# Tuning a nanobody against a Paracoccaceae STAS domain

The site on this STAS domain-containing protein from Paracoccaceae poses a problem of mixed chemistry. Its largely helical surface sets leucines and alanines, which favor burial, beside polar and charged groups that need water or a partner. Every structure and binding effect here was predicted by computer rather than measured.

Target sequence: MPDTVDFDLPERVSVTGENTLLPFLRQNPDVPLDISALRLRRFDTPLVQLLLAAAADRRARGLRLRVTRLSTDQAAELAALGVTPDLLETEVQE

Starting nanobody: EVQLVESGGGLVQAGGSLRLSCVASGITVRDSILAWYRQPPGNERDWVATIMNETTLYADSVKGRFTVSRDNAKNTLYLQMNSLEPEDTATYYCWDLENNIWGQGTLVTVSS

The two are predicted to dock like this:
Amino acid sequence: MPDTVDFDLPERVSVTGENTLLPFLRQNPDVPLDISALRLRRFDTPLVQLLLAAAADRRARGLRLRVTRLSTDQAAELAALGVTPDLLETEVQE
Amino acid sequence: EVQLVESGGGLVQAGGSLRLSCVASGITVRDSILAWYRQPPGNERDWVATIMNETTLYADSVKGRFTVSRDNAKNTLYLQMNSLEPEDTATYYCWDLENNIWGQGTLVTVSS
């Protein structure tokens, strides 16, 4: 059983240029992931779409992708964008 | 330079079908994360579907009626739309996630 790998989202994520999330996902295709939102300031459309696609791709192969260390404000932000628990597993940090 | 060009839009009666095409240049469709969005008249752009690797995602409103596919030889992304409803009326856009590039859109009008 492969161990979950952790990745920390930076305060701002650029999908283009030096986007560390997308290269990380491509370099770690076959492991469960915990992606921390602790430092992230906001969810924009490219980031949300990448997380949803990556989560679905892993789920189809029996692997977990979870966005962790969300504040309650960040969880509300995702819900307002239409992101439901069946689309993206999350863990709120108190 | 990345370009996406949508086509295939038009007027169709409710219950009908259309296939939209998105021809890409400057990227390879097989290796890209691509999505379809739509903008109903006077409304915001809504997500329709995304394709990444072998995985497709659909908005609940289109699930079971719309299908995304690729033709890698033609470097083209398709959206097959079946059982169309008047609420599907919108300008449909192809989007390249990595480069954040949008096509110019193709209008679909579904009449009752």

Numbering runs sequentially along each chain and follows no antibody scheme. Each candidate was made from the current lead, the best design up to that point, and compared with it.

## 1. Asn99 to Glu

With Asn99 to Glu in CDR3, predicted binding was better than that of the starting design. Asn99 had only grazed target Thr16, and Glu99 made no lasting contact, so the contacts did not explain the gain. The mutation was kept in the current lead.

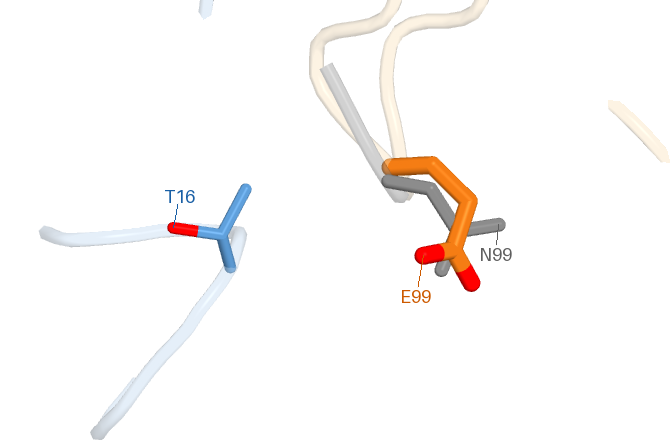
Binder Asn99 to Glu near target Thr16, with the old side chain gray, the new one orange and target residues blue. Dashes in these pictures mark polar contacts in a single prediction; the text counts only contacts that most of the models share.

## 2. Glu98 to Trp

Glu98 to Trp, in CDR3, was expected to weaken binding greatly. Glu98 had rested against target Leu22 and formed a salt bridge with target Arg26, whereas the variant could not be placed reliably. Losing the charge pair may have been costly in this sequence context. The lead kept Glu98.

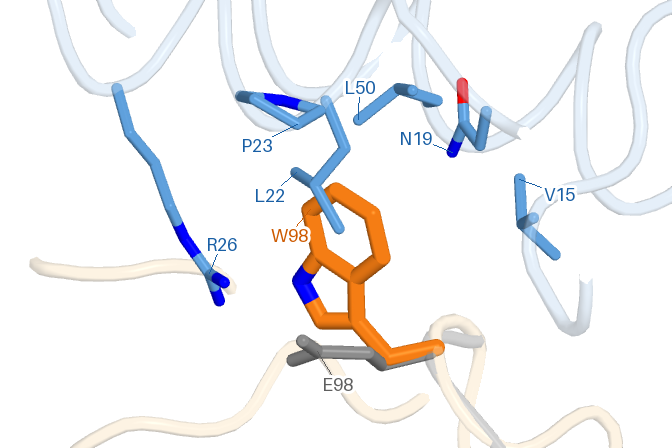
Binder Glu98 to Trp, overlaid on the earlier pose, near target Val15, Leu22, Arg26 and Leu50.

## 3. Thr50 to Met

When Thr50 to Met was modeled in CDR2, the complex was strongly destabilized. Thr50 had hydrogen-bonded to target Gln49. Methionine is longer and has no hydroxyl, which plausibly explains why no dependable pose emerged. The mutation was dropped.

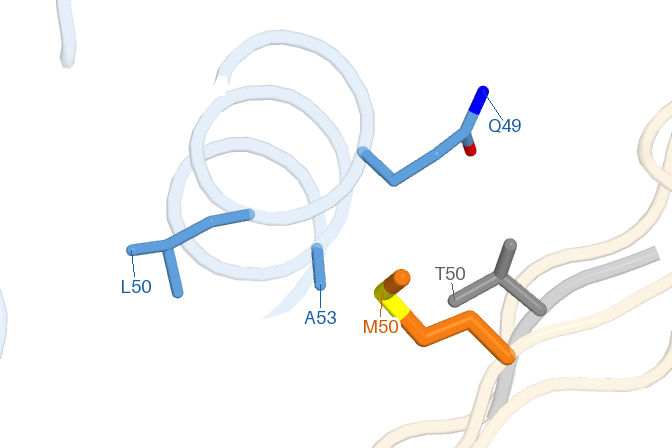
Binder Thr50 to Met beside target Gln49, Leu50 and Ala53.

## 4. Thr55 to His

The sequence containing Thr55 to His, in CDR2, was predicted to bind much more loosely. Thr55 had lain against target Ala56 and Asp57. An imidazole ring may fit poorly where a compact side chain met the helix, though the variant's placement was too uncertain to show this. Thr55 stayed.

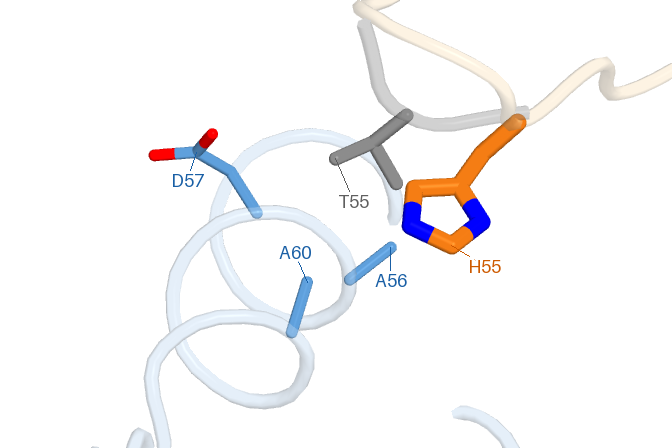
Binder Thr55 to His beside target Ala56, Asp57 and Ala60.

## 5. Asp31 to Pro, Asn53 to Ser, Thr55 to Val

Together, Asp31 to Pro, Asn53 to Ser and Thr55 to Val were predicted to make the binder far less potent at binding. Asp31 in CDR1 had brushed target Arg26. In CDR2, Asn53 had hydrogen-bonded to target Asp57, while Thr55 lay against target Ala56 and Asp57.

Serine may be too short for that bond, valine lacks threonine's hydroxyl, and proline constrains the backbone. With no reliable pose and no mutation isolated, the cause remained open. None was retained.

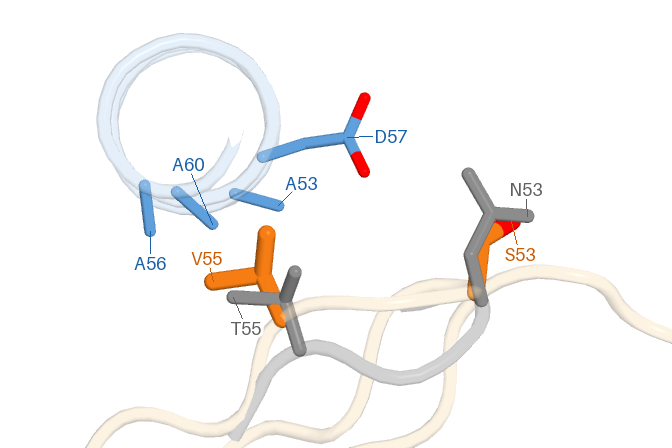
Binder Thr55 to Val and Asn53 to Ser, overlaid on the earlier pose, near target Ala53, Ala56, Asp57 and Ala60.

## 6. Ile33 to Val, Asn53 to Ser, Glu99 to Asn

For the variant with Ile33 to Val, Asn53 to Ser and Glu99 to Asn, computed binding strength shrank sharply. Ile33 in CDR1 had lightly touched target Leu22, Leu50 and Ala53, and valine offers less nonpolar surface. The candidate also replaced the Asn53 that bonded to target Asp57 and undid the earlier gain at binder position 99. Any of these could have contributed to its unresolved pose, and all were discarded.

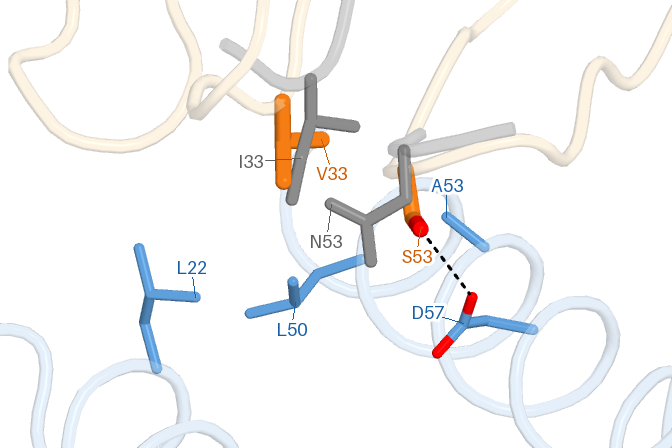
Binder Ile33 to Val and Asn53 to Ser near target Leu22, Leu50, Ala53 and Asp57.

## 7. Leu97 to Trp

After Leu97 to Trp in CDR3, predicted binding was far worse than that of the current lead. Leu97 had nestled against target Gln49 and Leu50. Tryptophan is also hydrophobic, but its broad, rigid ring may not suit that space. No convincing arrangement was found, and Leu97 remained.

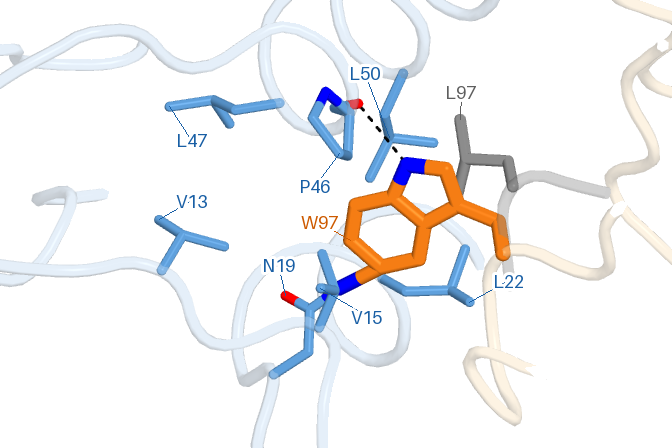
Binder Leu97 to Trp among target Val15, Leu22, Pro46, Leu47 and Leu50.

## 8. Trp95 to Met

Trp95 to Met, also in CDR3, was expected to weaken binding substantially. The indole had covered target Thr45, Pro46 and Gln49. A narrow, flexible methionine probably could not replace that flat surface, and the variant's position on the target was uncertain. The lead was unchanged.

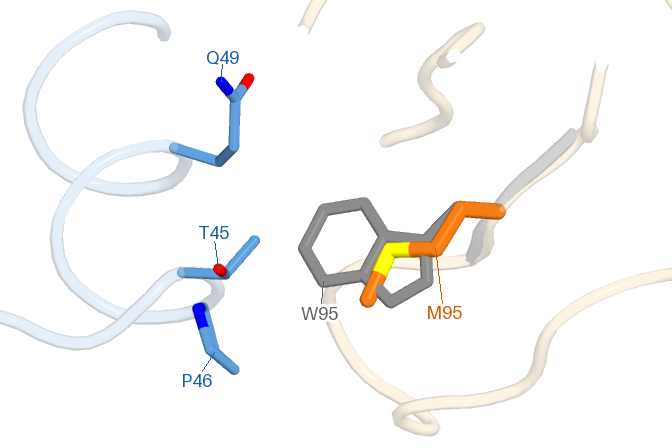
Binder Trp95 to Met, overlaid on the earlier pose, near target Thr45, Pro46 and Gln49.

## 9. Ala35 to Thr

Modeling Ala35 to Thr, at the end of CDR1, left the complex greatly destabilized. Ala35 had made only glancing contact with target Gln49, too little to explain the loss of a well-defined pose. A branched side chain might have crowded this spot. Alanine was retained.

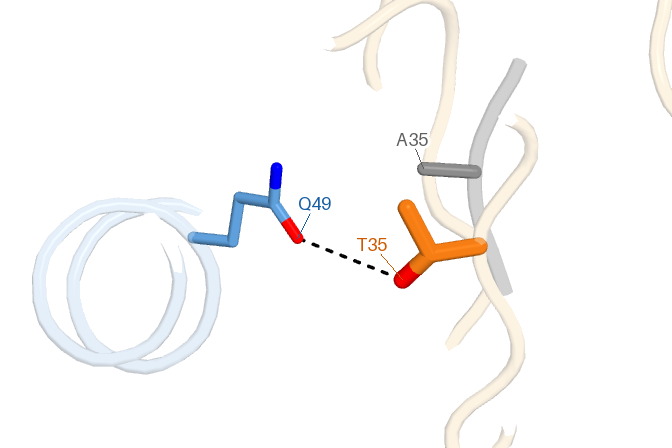
Binder Ala35 to Thr beside target Gln49.

## 10. Asp31 to Tyr, Thr50 to Leu, Thr55 to Tyr

The sequence containing Asp31 to Tyr, Thr50 to Leu and Thr55 to Tyr bound far more loosely in the prediction. It gave up an acid at the edge of target Arg26, the hydroxyl bonded to target Gln49, and the compact side chain against target Ala56 and Asp57. Added bulk may have prevented a stable fit, but the mutations could not be judged separately. The set was abandoned.

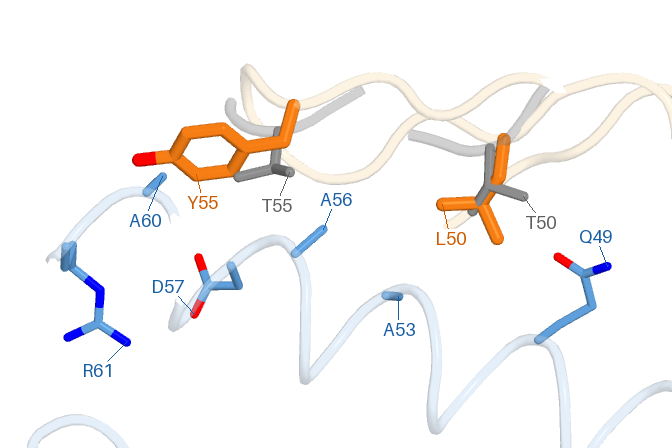
Binder Thr55 to Tyr and Thr50 to Leu near target Gln49, Ala53, Ala56, Asp57 and Arg61.

## 11. Glu98 to Gln

Glu98 to Gln was predicted to render the binder much less potent at binding. Glutamine has nearly the shape of the glutamate that lay on target Leu22, but cannot form a salt bridge with target Arg26. The lack of a trustworthy pose therefore suggested that this lead depended on the charge. Glu98 stayed.

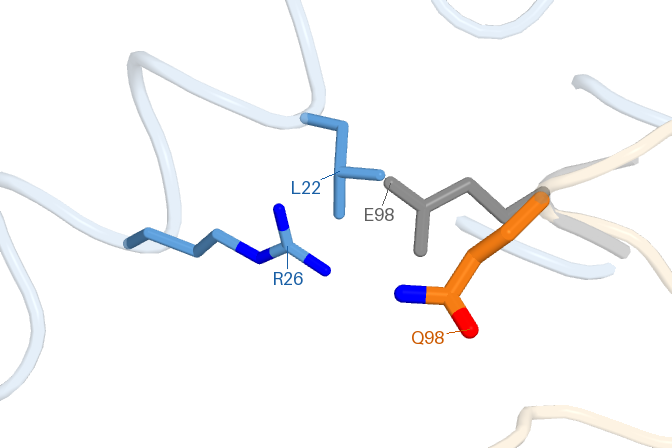
Binder Glu98 to Gln beside target Leu22 and Arg26.

## 12. Thr55 to Gly, Leu57 to Phe, Leu97 to Asp

With Thr55 to Gly, Leu57 to Phe and Leu97 to Asp, expected binding strength fell steeply. Glycine removed the side chain facing target Ala56 and Asp57, and phenylalanine enlarged the CDR2 residue that had met target Leu52 and Ala56. Aspartate put a charge where leucine had covered target Gln49 and Leu50, a likely penalty if buried. The pose was unreliable and no single cause could be assigned. None was carried forward.

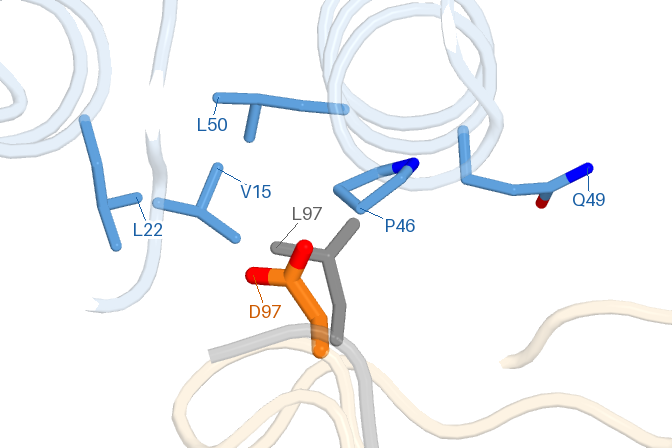
Binder Leu97 to Asp, overlaid on the earlier pose, near target Val15, Leu22, Pro46, Gln49 and Leu50.

## 13. Thr50 to Asp

Following Thr50 to Asp, computed binding was worse than that of the current lead, though less severely than with methionine. Aspartate is small and polar, but it cannot donate a hydrogen bond as threonine can, and its charge is costly to bury. It may thus have been a poor partner for target Gln49, although no firm pose was available to confirm this. Thr50 remained.

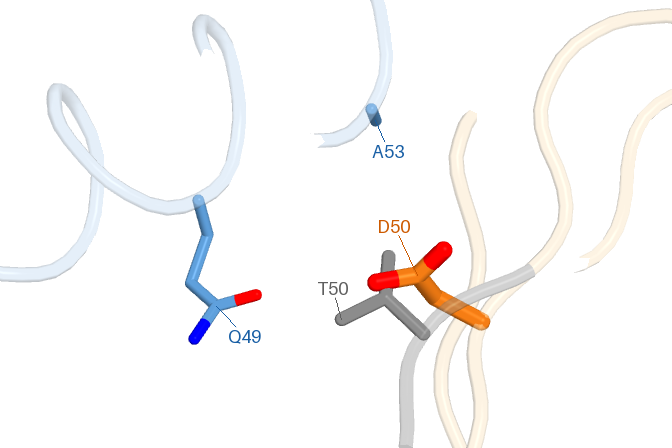
Binder Thr50 to Asp beside target Gln49 and Ala53.

## 14. Leu57 to Phe, Leu97 to Phe, Asn100 to Ser

Leu57 to Phe, Leu97 to Phe and Asn100 to Ser were together expected to weaken binding markedly. Rings replaced the leucines that had met target Leu52 and Ala56, and target Gln49 and Leu50, respectively. Asn100 in CDR3 had only skimmed target Thr16 and Pro46. Crowding was a possible cause, but the variant's placement was unclear. The lead stood.

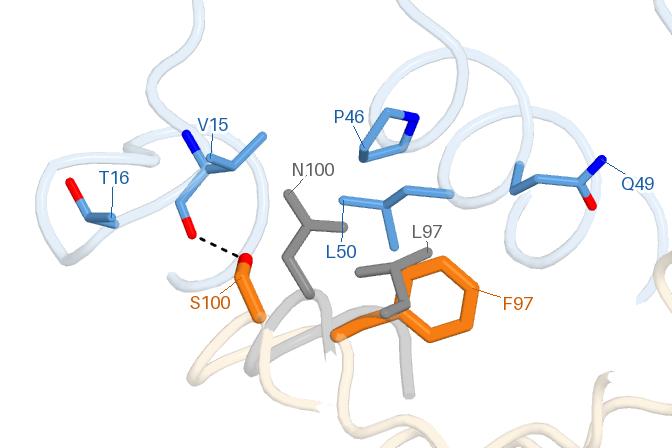
Binder Leu97 to Phe and Asn100 to Ser near target Val15, Thr16, Pro46, Gln49 and Leu50.

## 15. Leu97 to Phe

When Leu97 to Phe was modeled alone, the complex was heavily destabilized and had no settled pose. This mutation could therefore have sufficed for the preceding loss. Along with the tryptophan result, it suggested that the space by target Gln49 and Leu50 suited a branched aliphatic group better than a ring. Leu97 was kept.

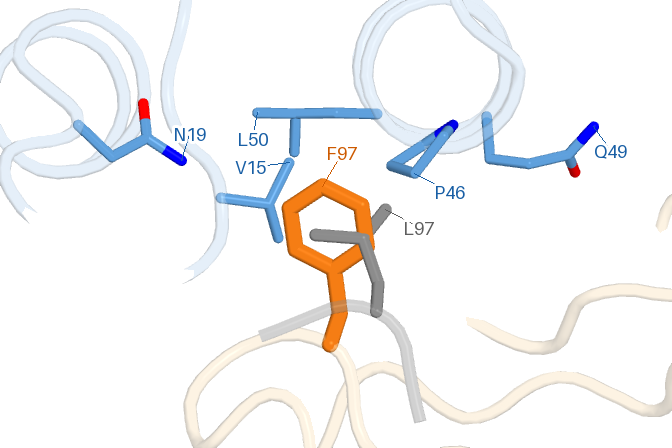
Binder Leu97 to Phe among target Val15, Asn19, Pro46, Gln49 and Leu50.

## 16. Ile33 to Leu, Leu57 to Ile, Glu98 to Trp

The sequence containing Ile33 to Leu, Leu57 to Ile and Glu98 to Trp was predicted to bind much more tightly. Leu33 still grazed target Leu22 and Leu50, but no longer Ala53. Ile57 held on to target Leu52 and traded Ala56 for Ala53. Trp98 gave up the salt bridge and spread over target Leu22, Leu25 and Arg26, a surface whose nonpolar carbons and flat guanidinium can suit an indole.

Elsewhere, binder Thr50 gained contact with target Ala53, binder Trp95 left target Pro46 and reached Val15 and Thr16, and binder Leu97 lost target Leu50. Since Glu98 to Trp alone had fared badly, the changes at binder positions 33 and 57, singly or jointly, may have allowed a shifted fit that accommodated the ring. All three mutations entered the current lead.

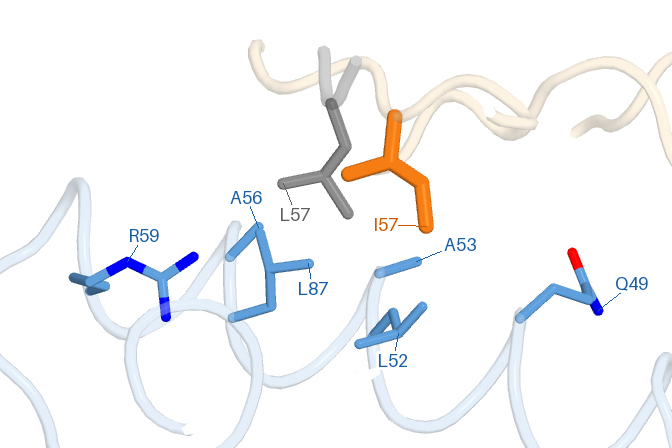
Binder Leu57 to Ile near target Gln49, Leu52, Ala53, Ala56, Arg59 and Leu87.

## 17. Thr50 to Gln

Thr50 to Gln was predicted to leave the binder far less potent at binding than the current lead. Thr50 had hydrogen-bonded to target Gln49 while fitting against target Ala53. Glutamine can also form hydrogen bonds, but its length may have spoiled that close geometry. No credible pose was obtained, and threonine stayed.

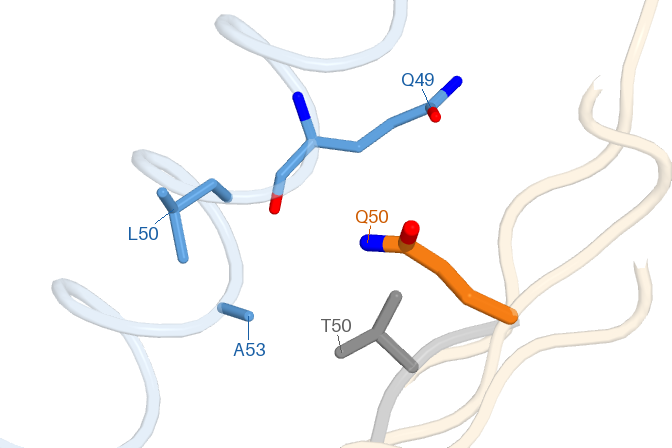
Binder Thr50 to Gln beside target Gln49, Leu50 and Ala53.

## The resulting design

Candidate 16 was the best overall, carrying Leu33, Ile57, Trp98 and Glu99. Its predicted binding was far better than that of the starting design, and its interface was modeled with confidence.

Final nanobody: EVQLVESGGGLVQAGGSLRLSCVASGITVRDSLLAWYRQPPGNERDWVATIMNETTIYADSVKGRFTVSRDNAKNTLYLQMNSLEPEDTATYYCWDLWENIWGQGTLVTVSS

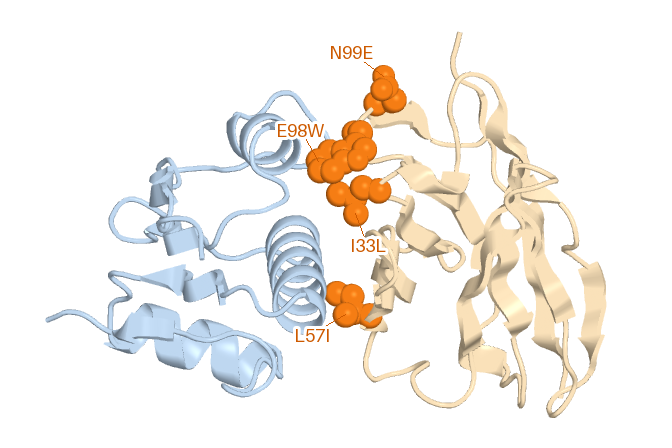
The whole final complex, with the target pale blue, the binder pale orange and side chains that differ from the start as orange spheres.

## What this target wants from a binder

Along the target helix from Gln49 to Asp57, the predictions favored compact, well-matched side chains. Binder Thr50 and framework Trp47 hydrogen-bonded to target Gln49, and binder Asn53 to target Asp57. Binder Met52, Thr55 and Ile57 covered the surface around target Leu52, Ala53, Ala54 and Ala56. Trp47 and Met52 were never varied, and Asn53 only alongside other mutations.

In CDR3, the predictions favored a large aromatic at position 95, which ended against target Val15 and Thr16, and leucine at 97, which ended against target Leu22. Trp98 suited the patch at target Leu22, Leu25 and Arg26, but was favored only in company with binder Leu33 and Ile57. In the final model, binder Glu99 supplied a salt bridge to target Arg26, and binder Asn100 hydrogen-bonded to the backbone of target Thr16.

The predictions argued against longer or charged replacements for binder Thr50, rings at 97, histidine at 55, methionine at 95, threonine at 35, and removing the charge at 98 with no accompanying change.